The nanobody covers one face of a helix in the ribonuclease P protein component from Betaproteobacteria, along with a neighbouring strand and loops. Acidic and basic side chains lie close together on this surface, beside a small nonpolar patch. All structures and outcomes described here are computed predictions, untested by experiment.

Target sequence: MPKSHRLRKANEFSSVIQFKCSASSEFLQIFAKPNNLAHSRLGLIVASKIEQLAAKRNRVKRLLRELFREQQRDLAGLDMVVRLRRPVIRDDSSRMIDEARALMLQLQRCCG

Starting nanobody: EVQLVESGGGLVQAGGSLRLSCVASGITISDYWMAWYRQPPGNERDWVATIFRENTYYADSVKGRFTVSRDNAKNTLYLQMNSLEPEDTATYYCWDGRNSIWGQGTLVTVSS

A model of the two together, with the target as the first chain:
Amino acid sequence: MPKSHRLRKANEFSSVIQFKCSASSEFLQIFAKPNNLAHSRLGLIVASKIEQLAAKRNRVKRLLRELFREQQRDLAGLDMVVRLRRPVIRDDSSRMIDEARALMLQLQRCCG
Amino acid sequence: EVQLVESGGGLVQAGGSLRLSCVASGITISDYWMAWYRQPPGNERDWVATIFRENTYYADSVKGRFTVSRDNAKNTLYLQMNSLEPEDTATYYCWDGRNSIWGQGTLVTVSS
Repeated sequence: MPKSHRLRKANEFSSVIQFKCSASSEFLQIFAKPNNLAHSRLGLIVASKIEQLAAKRNRVKRLLRELFREQQRDLAGLDMVVRLRRPVIRDDSSRMIDEARALMLQLQRCCG
Repeated sequence: EVQLVESGGGLVQAGGSLRLSCVASGITISDYWMAWYRQPPGNERDWVATIFRENTYYADSVKGRFTVSRDNAKNTLYLQMNSLEPEDTATYYCWDGRNSIWGQGTLVTVSS
């Protein structure tokens, strides 16, 4: 995922969260804010308090980045922050991805 | 065409019980995971319960009081809600994780 497609600074994360356009699921909370770009940007919050093993945090981040890459054209013009709410075991990964896809689509319709 | 139709909502006093139904058509509810969500007045929609295969999952706020189940012969998802509190007042939605389809919602009002 290219550097231009990432939210990197704390104020960028805060700006998206404070816009008050969000949706929640079993595993995720996703925030969105319109941007003035021809593409979308992604910020991830996968706290060690929620998932204690670094390898599992990295797997969650990788799966979400892969989904975001696939959805990039459909999400153009949005900054998104995705926060993990619950640990994801291997058997739950497909449900987490289904949730993420649904929430991103919902927010594209509501916030975009 | 996939459709989900919720019913069973209404006005109930605190401490009471309700059973919500979600009748599905165009899909077989046993083939994939299904969930209940709720949207309190003036708030975002949030996850309540999930059923997947032989497993059920619950939000902390409803655990021990709500039970999700399904009847495959009737293609119907249920939410049994016991010990209702005013904070449970919301429109309740059925969700199909595979197709990202929502029902129209059924209103539950819990009076004190």

Numbering is sequential along each chain and follows no antibody scheme. At the start, the binder's CDR loops meet the target helix at R95, D98, E99 and A102. In the binder's framework, Y37 and W47 rest on target S25, and D46 forms a salt bridge with target R85.

## Mutant 1: Y32→R + G97→A

Binder Y32, in CDR1, lies against target D98 and hydrogen-bonds to it, while G97 in CDR3 grazes the same aspartate. The mutant comes out far behind the starting design in the prediction, with no reliable binding pose. Arginine could pair with aspartate, but its charge may be a poor exchange for the tyrosine's ring and hydroxyl.

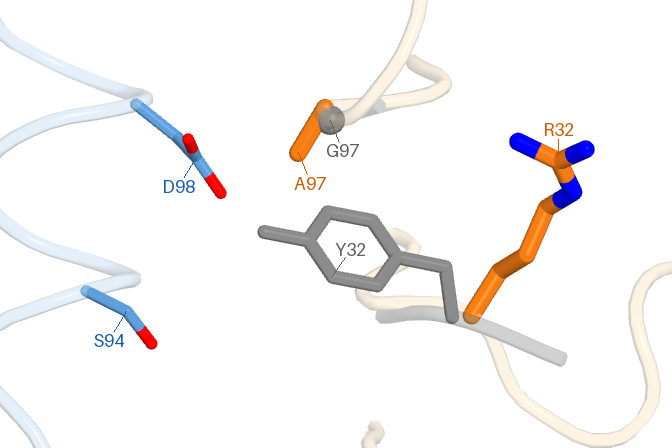
Y32→R + G97→A overlaid on the earlier pose near target S94 and D98, with old side chains gray, new ones orange and target residues blue. Here and below, any dashes link polar atoms that lie close in one sampled model; only those that persist from model to model count as bonds in the text.

## Mutant 2: W33→E + Y57→K

W33 in CDR1 spans target R95, D98 and E99 and hydrogen-bonds to D98. Y57 in CDR2 brushes target E26, D92 and R95. Replacing both is predicted to diminish binding sharply, and the complex becomes uncertain. Glutamate probably hurts by removing a broad ring and bringing negative charge to acidic neighbours.

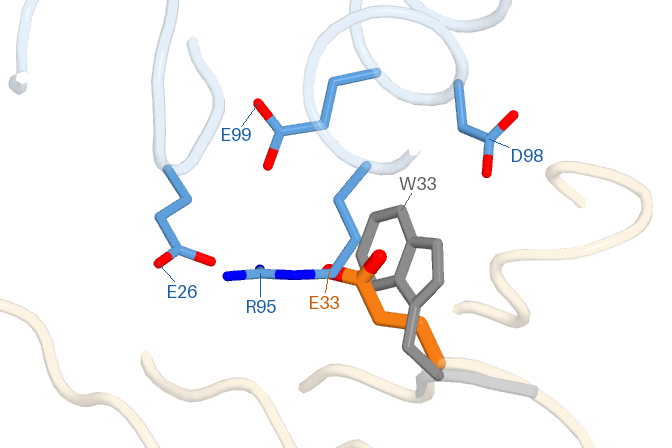
W33→E overlaid on the earlier pose, with target E26, R95, D98 and E99.

## Mutant 3: W95→S + S100→Y

In CDR3, W95 covers target E99 and A102, and S100 just reaches A102. This pair badly underperforms in silico and cannot be placed with confidence. Serine likely leaves a gap against the helix that a ring at binder position 100 does not fill.

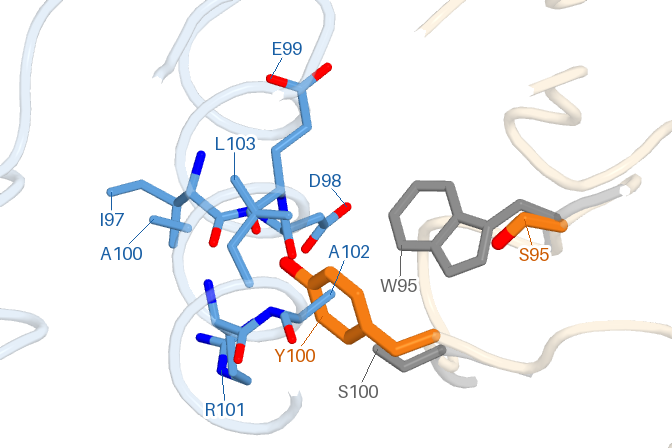
W95→S + S100→Y overlaid on the earlier pose, along target I97 to L103.

## Mutant 4: F52→Y + G97→A

F52 in CDR2 rests on target R95, and binder G97 lightly touches target D98. The mutant comes out ahead in the prediction and becomes the best design so far.

Both new residues keep their predecessors' contacts, and the differences lie elsewhere. Binder E44 now leans on target S22, while binder R45 meets target Q106 and forms a backbone hydrogen bond with target S24. Binder W47 loses its packing against target R86, and binder T50 its hydrogen bond to target E26. Tyrosine preserves a ring beside arginine and alanine may stiffen CDR3, but their effects cannot be separated. Since G97→A is tolerated here, Y32→R is the likelier liability in mutant 1.

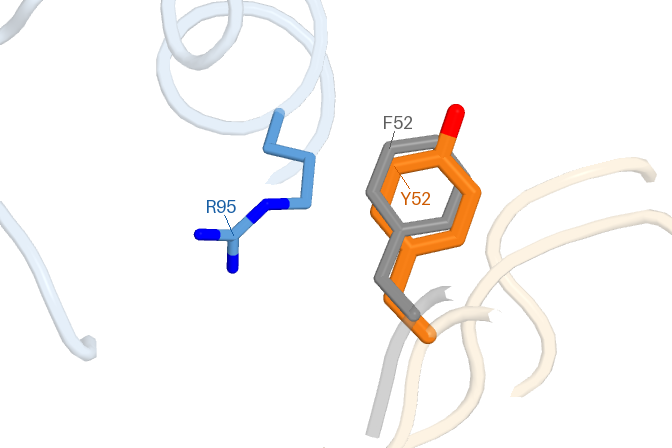
F52→Y beside target R95.

## Mutant 5: Y57→L + S100→D

Binder Y57 now lies against target R95, whereas binder S100 has no stable contact. The prediction puts this mutant far behind the best design so far, without a dependable pose. Leucine lacks a flat face for the arginine, and aspartate may be unwelcome near the helix's acidic residues.

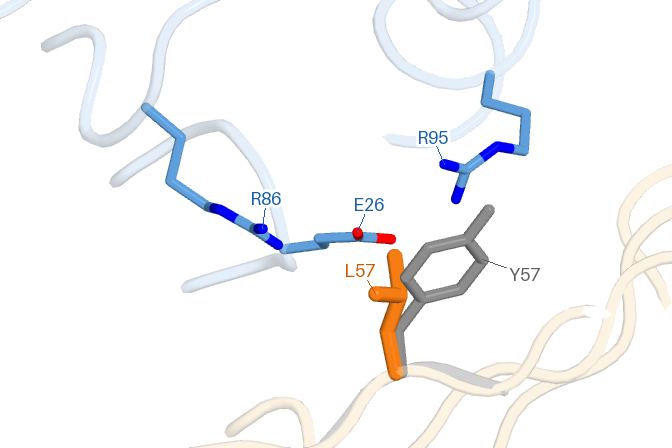
Y57→L overlaid on the earlier pose, with target E26, R86 and R95.

## Mutant 6: W33→R + Y52→G

Binder W33 and Y52 both contact target R95, and W33 also engages target D98 and E99. Predicted binding diminishes greatly, and no clear interface emerges. Removing both rings while adding a like charge plausibly leaves target R95 poorly accommodated.

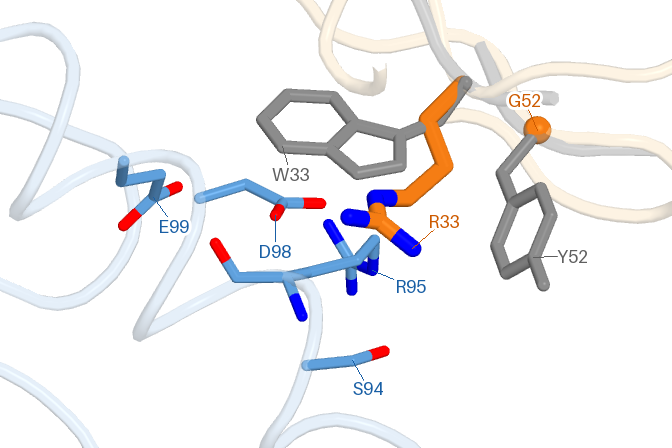
W33→R + Y52→G overlaid on the earlier pose, with target R95, D98 and E99.

## Mutant 7: Y32→W + Y52→R

Binder Y32 hydrogen-bonds to target D98, and binder Y52 sits on target R95. In silico, the mutant underperforms by a wide margin, its placement unresolved. Tryptophan may not reproduce the hydroxyl's bond, and the new arginine could repel the target's.

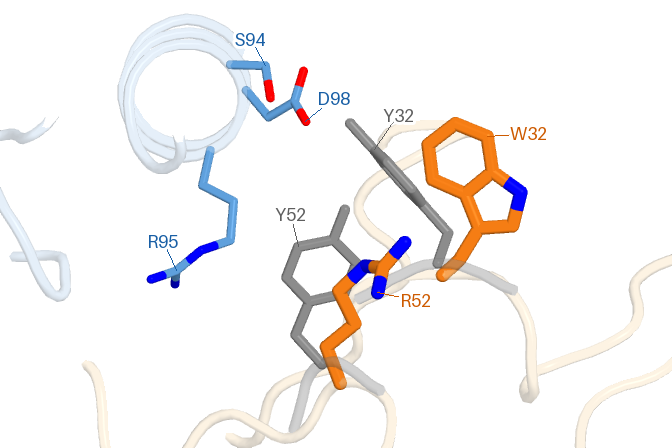
Y32→W + Y52→R overlaid on the earlier pose, with target S94, R95 and D98.

## Mutant 8: Y32→W + Y57→F

These binder tyrosines meet target D98 and R95, respectively. Their replacement comes out far behind in the prediction and yields no trustworthy complex. Both positions remain aromatic, suggesting that at least one depends on tyrosine's hydroxyl or exact shape.

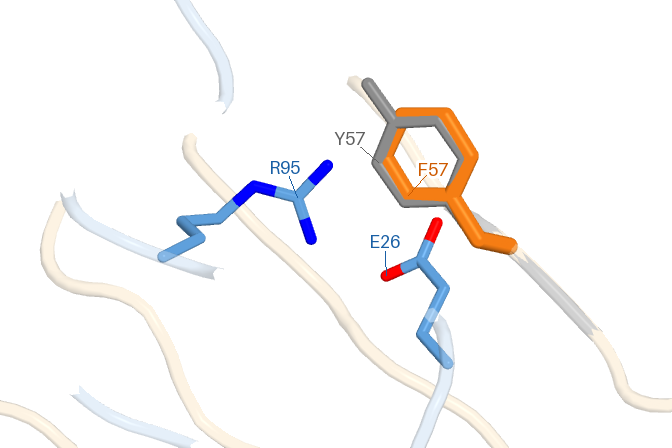
Y57→F overlaid on the earlier pose, with target E26 and R95.

## Mutant 9: Y32→R + Y57→E

The same tyrosines receive charges opposite to those of their target partners, D98 and R95. A large loss of binding is predicted, and the pose is too uncertain to show salt bridges. Flexible charged groups are costly to desolvate and may not compensate for the rings.

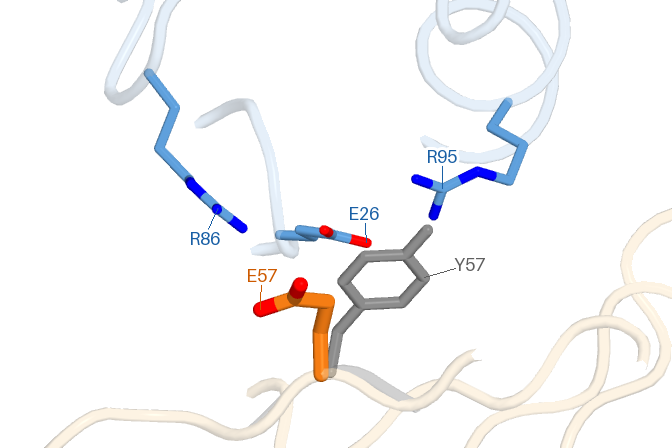
Y57→E overlaid on the earlier pose, with target E26, R86 and R95.

## Mutant 10: W33→Y + T50→R + Y57→F

Binder W33 covers target R95, D98 and E99. In CDR2, T50 skims target E26 and R95, and Y57 rests on R95. The combination strongly underperforms in silico, with no convincing pose. Arginine may crowd the space near target R95, though either ring substitution could also be responsible.

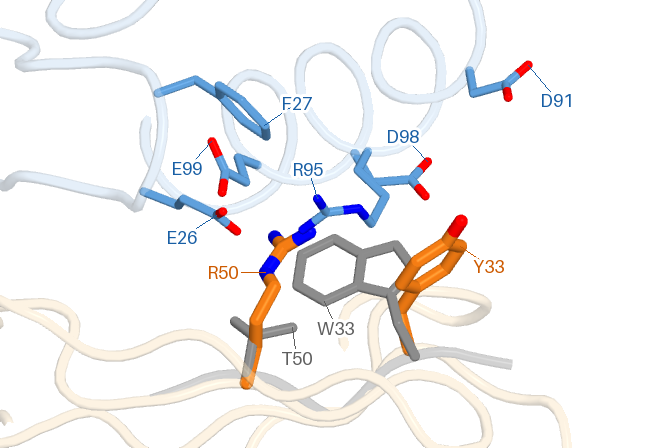
W33→Y + T50→R overlaid on the earlier pose, with target E26, R95, D98 and E99.

## Mutant 11: Y57→W + A97→P

Binder Y57 contacts target R95, while binder A97 grazes target D98. This mutant falls far behind in the prediction, and its contacts cannot be assigned. The larger ring may not fit, or proline may distort CDR3.

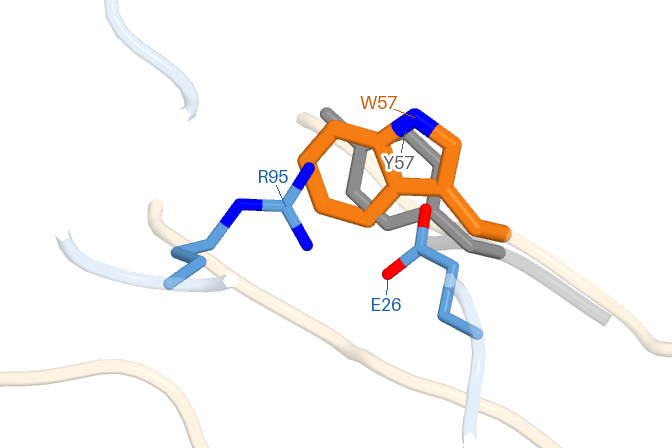
Y57→W near target E26 and R95.

## Mutant 12: Y32→N + W33→R + Y52→I

Together, these binder aromatics cover target R95, D98 and E99. Exchanging them is predicted to diminish binding severely, leaving no settled pose. The loss of so much flat surface against the helix is a likely cause.

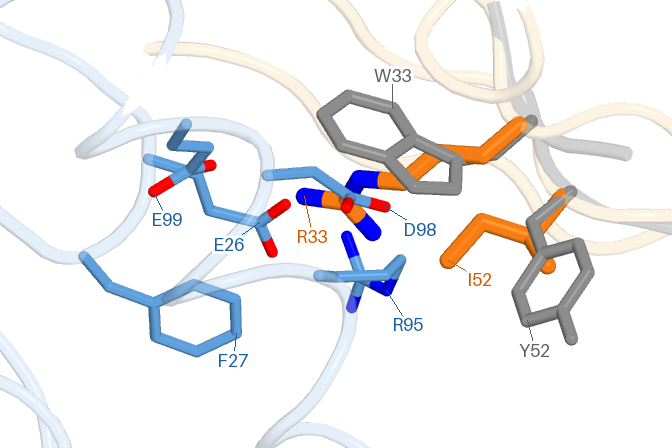
W33→R + Y52→I overlaid on the earlier pose, with target E26, R95, D98 and E99.

## Mutant 13: S30→L + S100→N

Neither S30 in CDR1 nor S100 in CDR3 touches the target consistently. The pair is predicted to boost binding, and both substitutions are carried forward.

Binder N100 settles against target A102, while L30 still lacks a steady partner. Binder W47 regains target R86, binder T50 its hydrogen bond to target E26, and binder W95 its packing against target E99. The framework contacts gained in mutant 4 disappear. Asparagine's longer, neutral side chain may help by reaching the helix, although leucine could contribute indirectly.

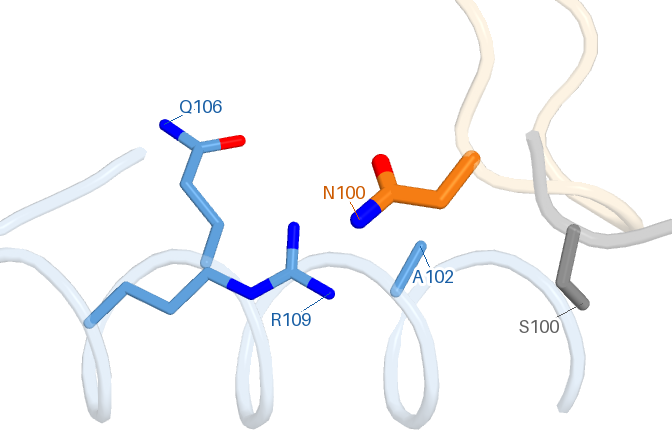
S100→N with target A102, Q106 and R109.

## Mutant 14: Y57→G + A97→V + N100→D

These binder residues lie against target R95, D98 and A102, respectively. Compared with the best design so far, the mutant underperforms heavily in silico and has no reliable placement. Glycine removes a ring, valine may crowd the helix and aspartate adds charge beside a nonpolar residue; any could account for the decline.

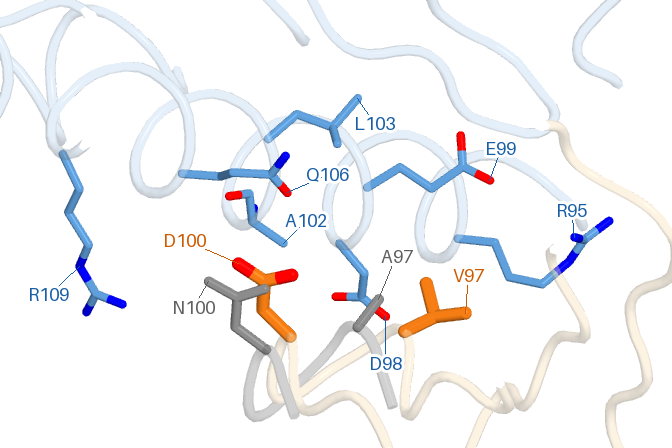
A97→V + N100→D overlaid on the earlier pose, with target D98, E99 and A102.

## Mutant 15: T28→S + M34→I + R98→K

T28 and M34 in CDR1 and R98 in CDR3 make no lasting target contact. The mutant outperforms the best design so far in silico and replaces it.

Binder K98 now lies against target D98, and binder A97 extends its packing to target E99. Lysine may fit beside the aspartate better than arginine while keeping a complementary charge. Binder S28 and I34 gain no steady contacts, so any benefit from them is probably indirect.

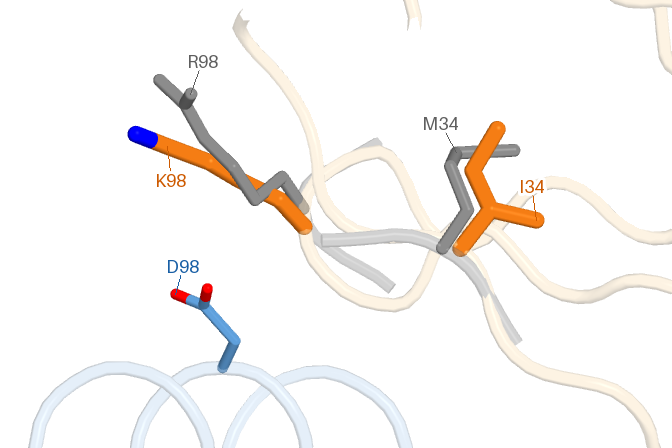
M34→I + R98→K with target D98.

## Mutant 16: K98→R + N100→R

Binder K98 touches target D98, and binder N100 touches target A102. With arginine at both positions, predicted binding drops steeply and the pose becomes uncertain. Earlier designs tolerate R98, so suspicion falls on R100, whose bulk and charge may conflict with nearby target R101 and R109.

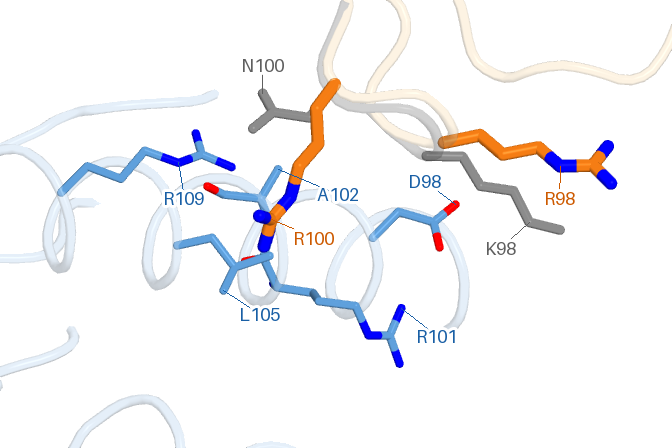
K98→R + N100→R overlaid on the earlier pose, with target D98, R101, A102 and R109.

## Mutant 17: Y57→F + Y58→F + N100→D

Binder Y57 now only brushes target E26, D92 and R95. Binder Y58 grazes target R86, and binder N100 rests on target A102. The mutant comes out far behind in the prediction, without a credible pose. Shapes change little, which points to the lost hydroxyls or the added charge, but the contacts do not say which.

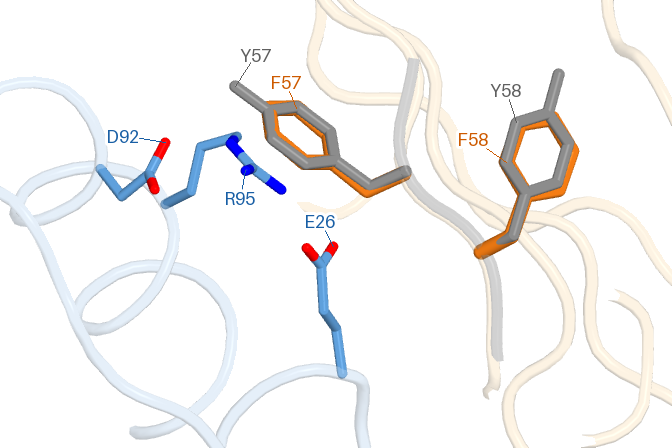
Y57→F + Y58→F overlaid on the earlier pose, with target E26, D92 and R95.

## What the target favors

The best design overall is mutant 15, which carries T28→S + S30→L + M34→I + F52→Y + G97→A + R98→K + S100→N. It comes out far ahead of the start in the prediction, with a confidently modelled interface.

Final sequence: EVQLVESGGGLVQAGGSLRLSCVASGISILDYWIAWYRQPPGNERDWVATIYRENTYYADSVKGRFTVSRDNAKNTLYLQMNSLEPEDTATYYCWDAKNNIWGQGTLVTVSS

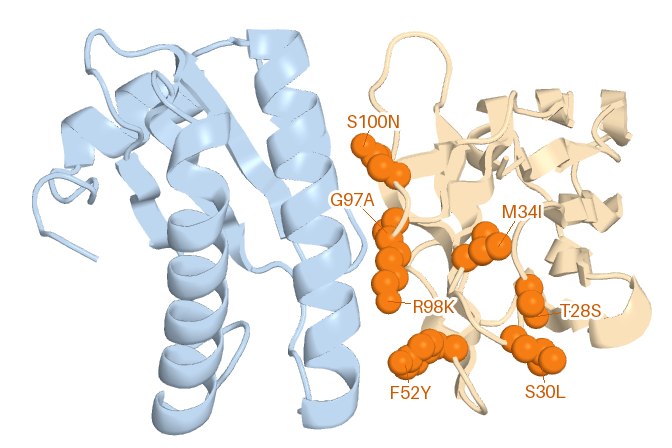
The final complex, with the target pale blue, the binder pale orange and side chains that differ from the start as orange spheres.

The predictions favor aromatic surfaces against this charged helix: binder W33 across target R95, D98 and E99, binder Y52 on target R95, and binder W95 over target E99, A102 and L103. In CDR3, they favor a small A97 and a positive K98 beside target D98, and a neutral N100 at target A102. Binder Y37, D46, W47 and T50 hold the target loops at S25, E26, R85 and R86 through packing, hydrogen bonds and a salt bridge, though the framework positions among them go untested.

Tyrosine is also the safest choice at binder positions 32 and 57. Neither is a main contact in the final model, yet every mutant replacing either falls far behind. The predictions disfavor trading interface rings for charged or small residues, placing valine or proline at binder position 97, and placing charge or bulk at 100. Because every mutant combines substitutions, each preference for a single position remains an inference.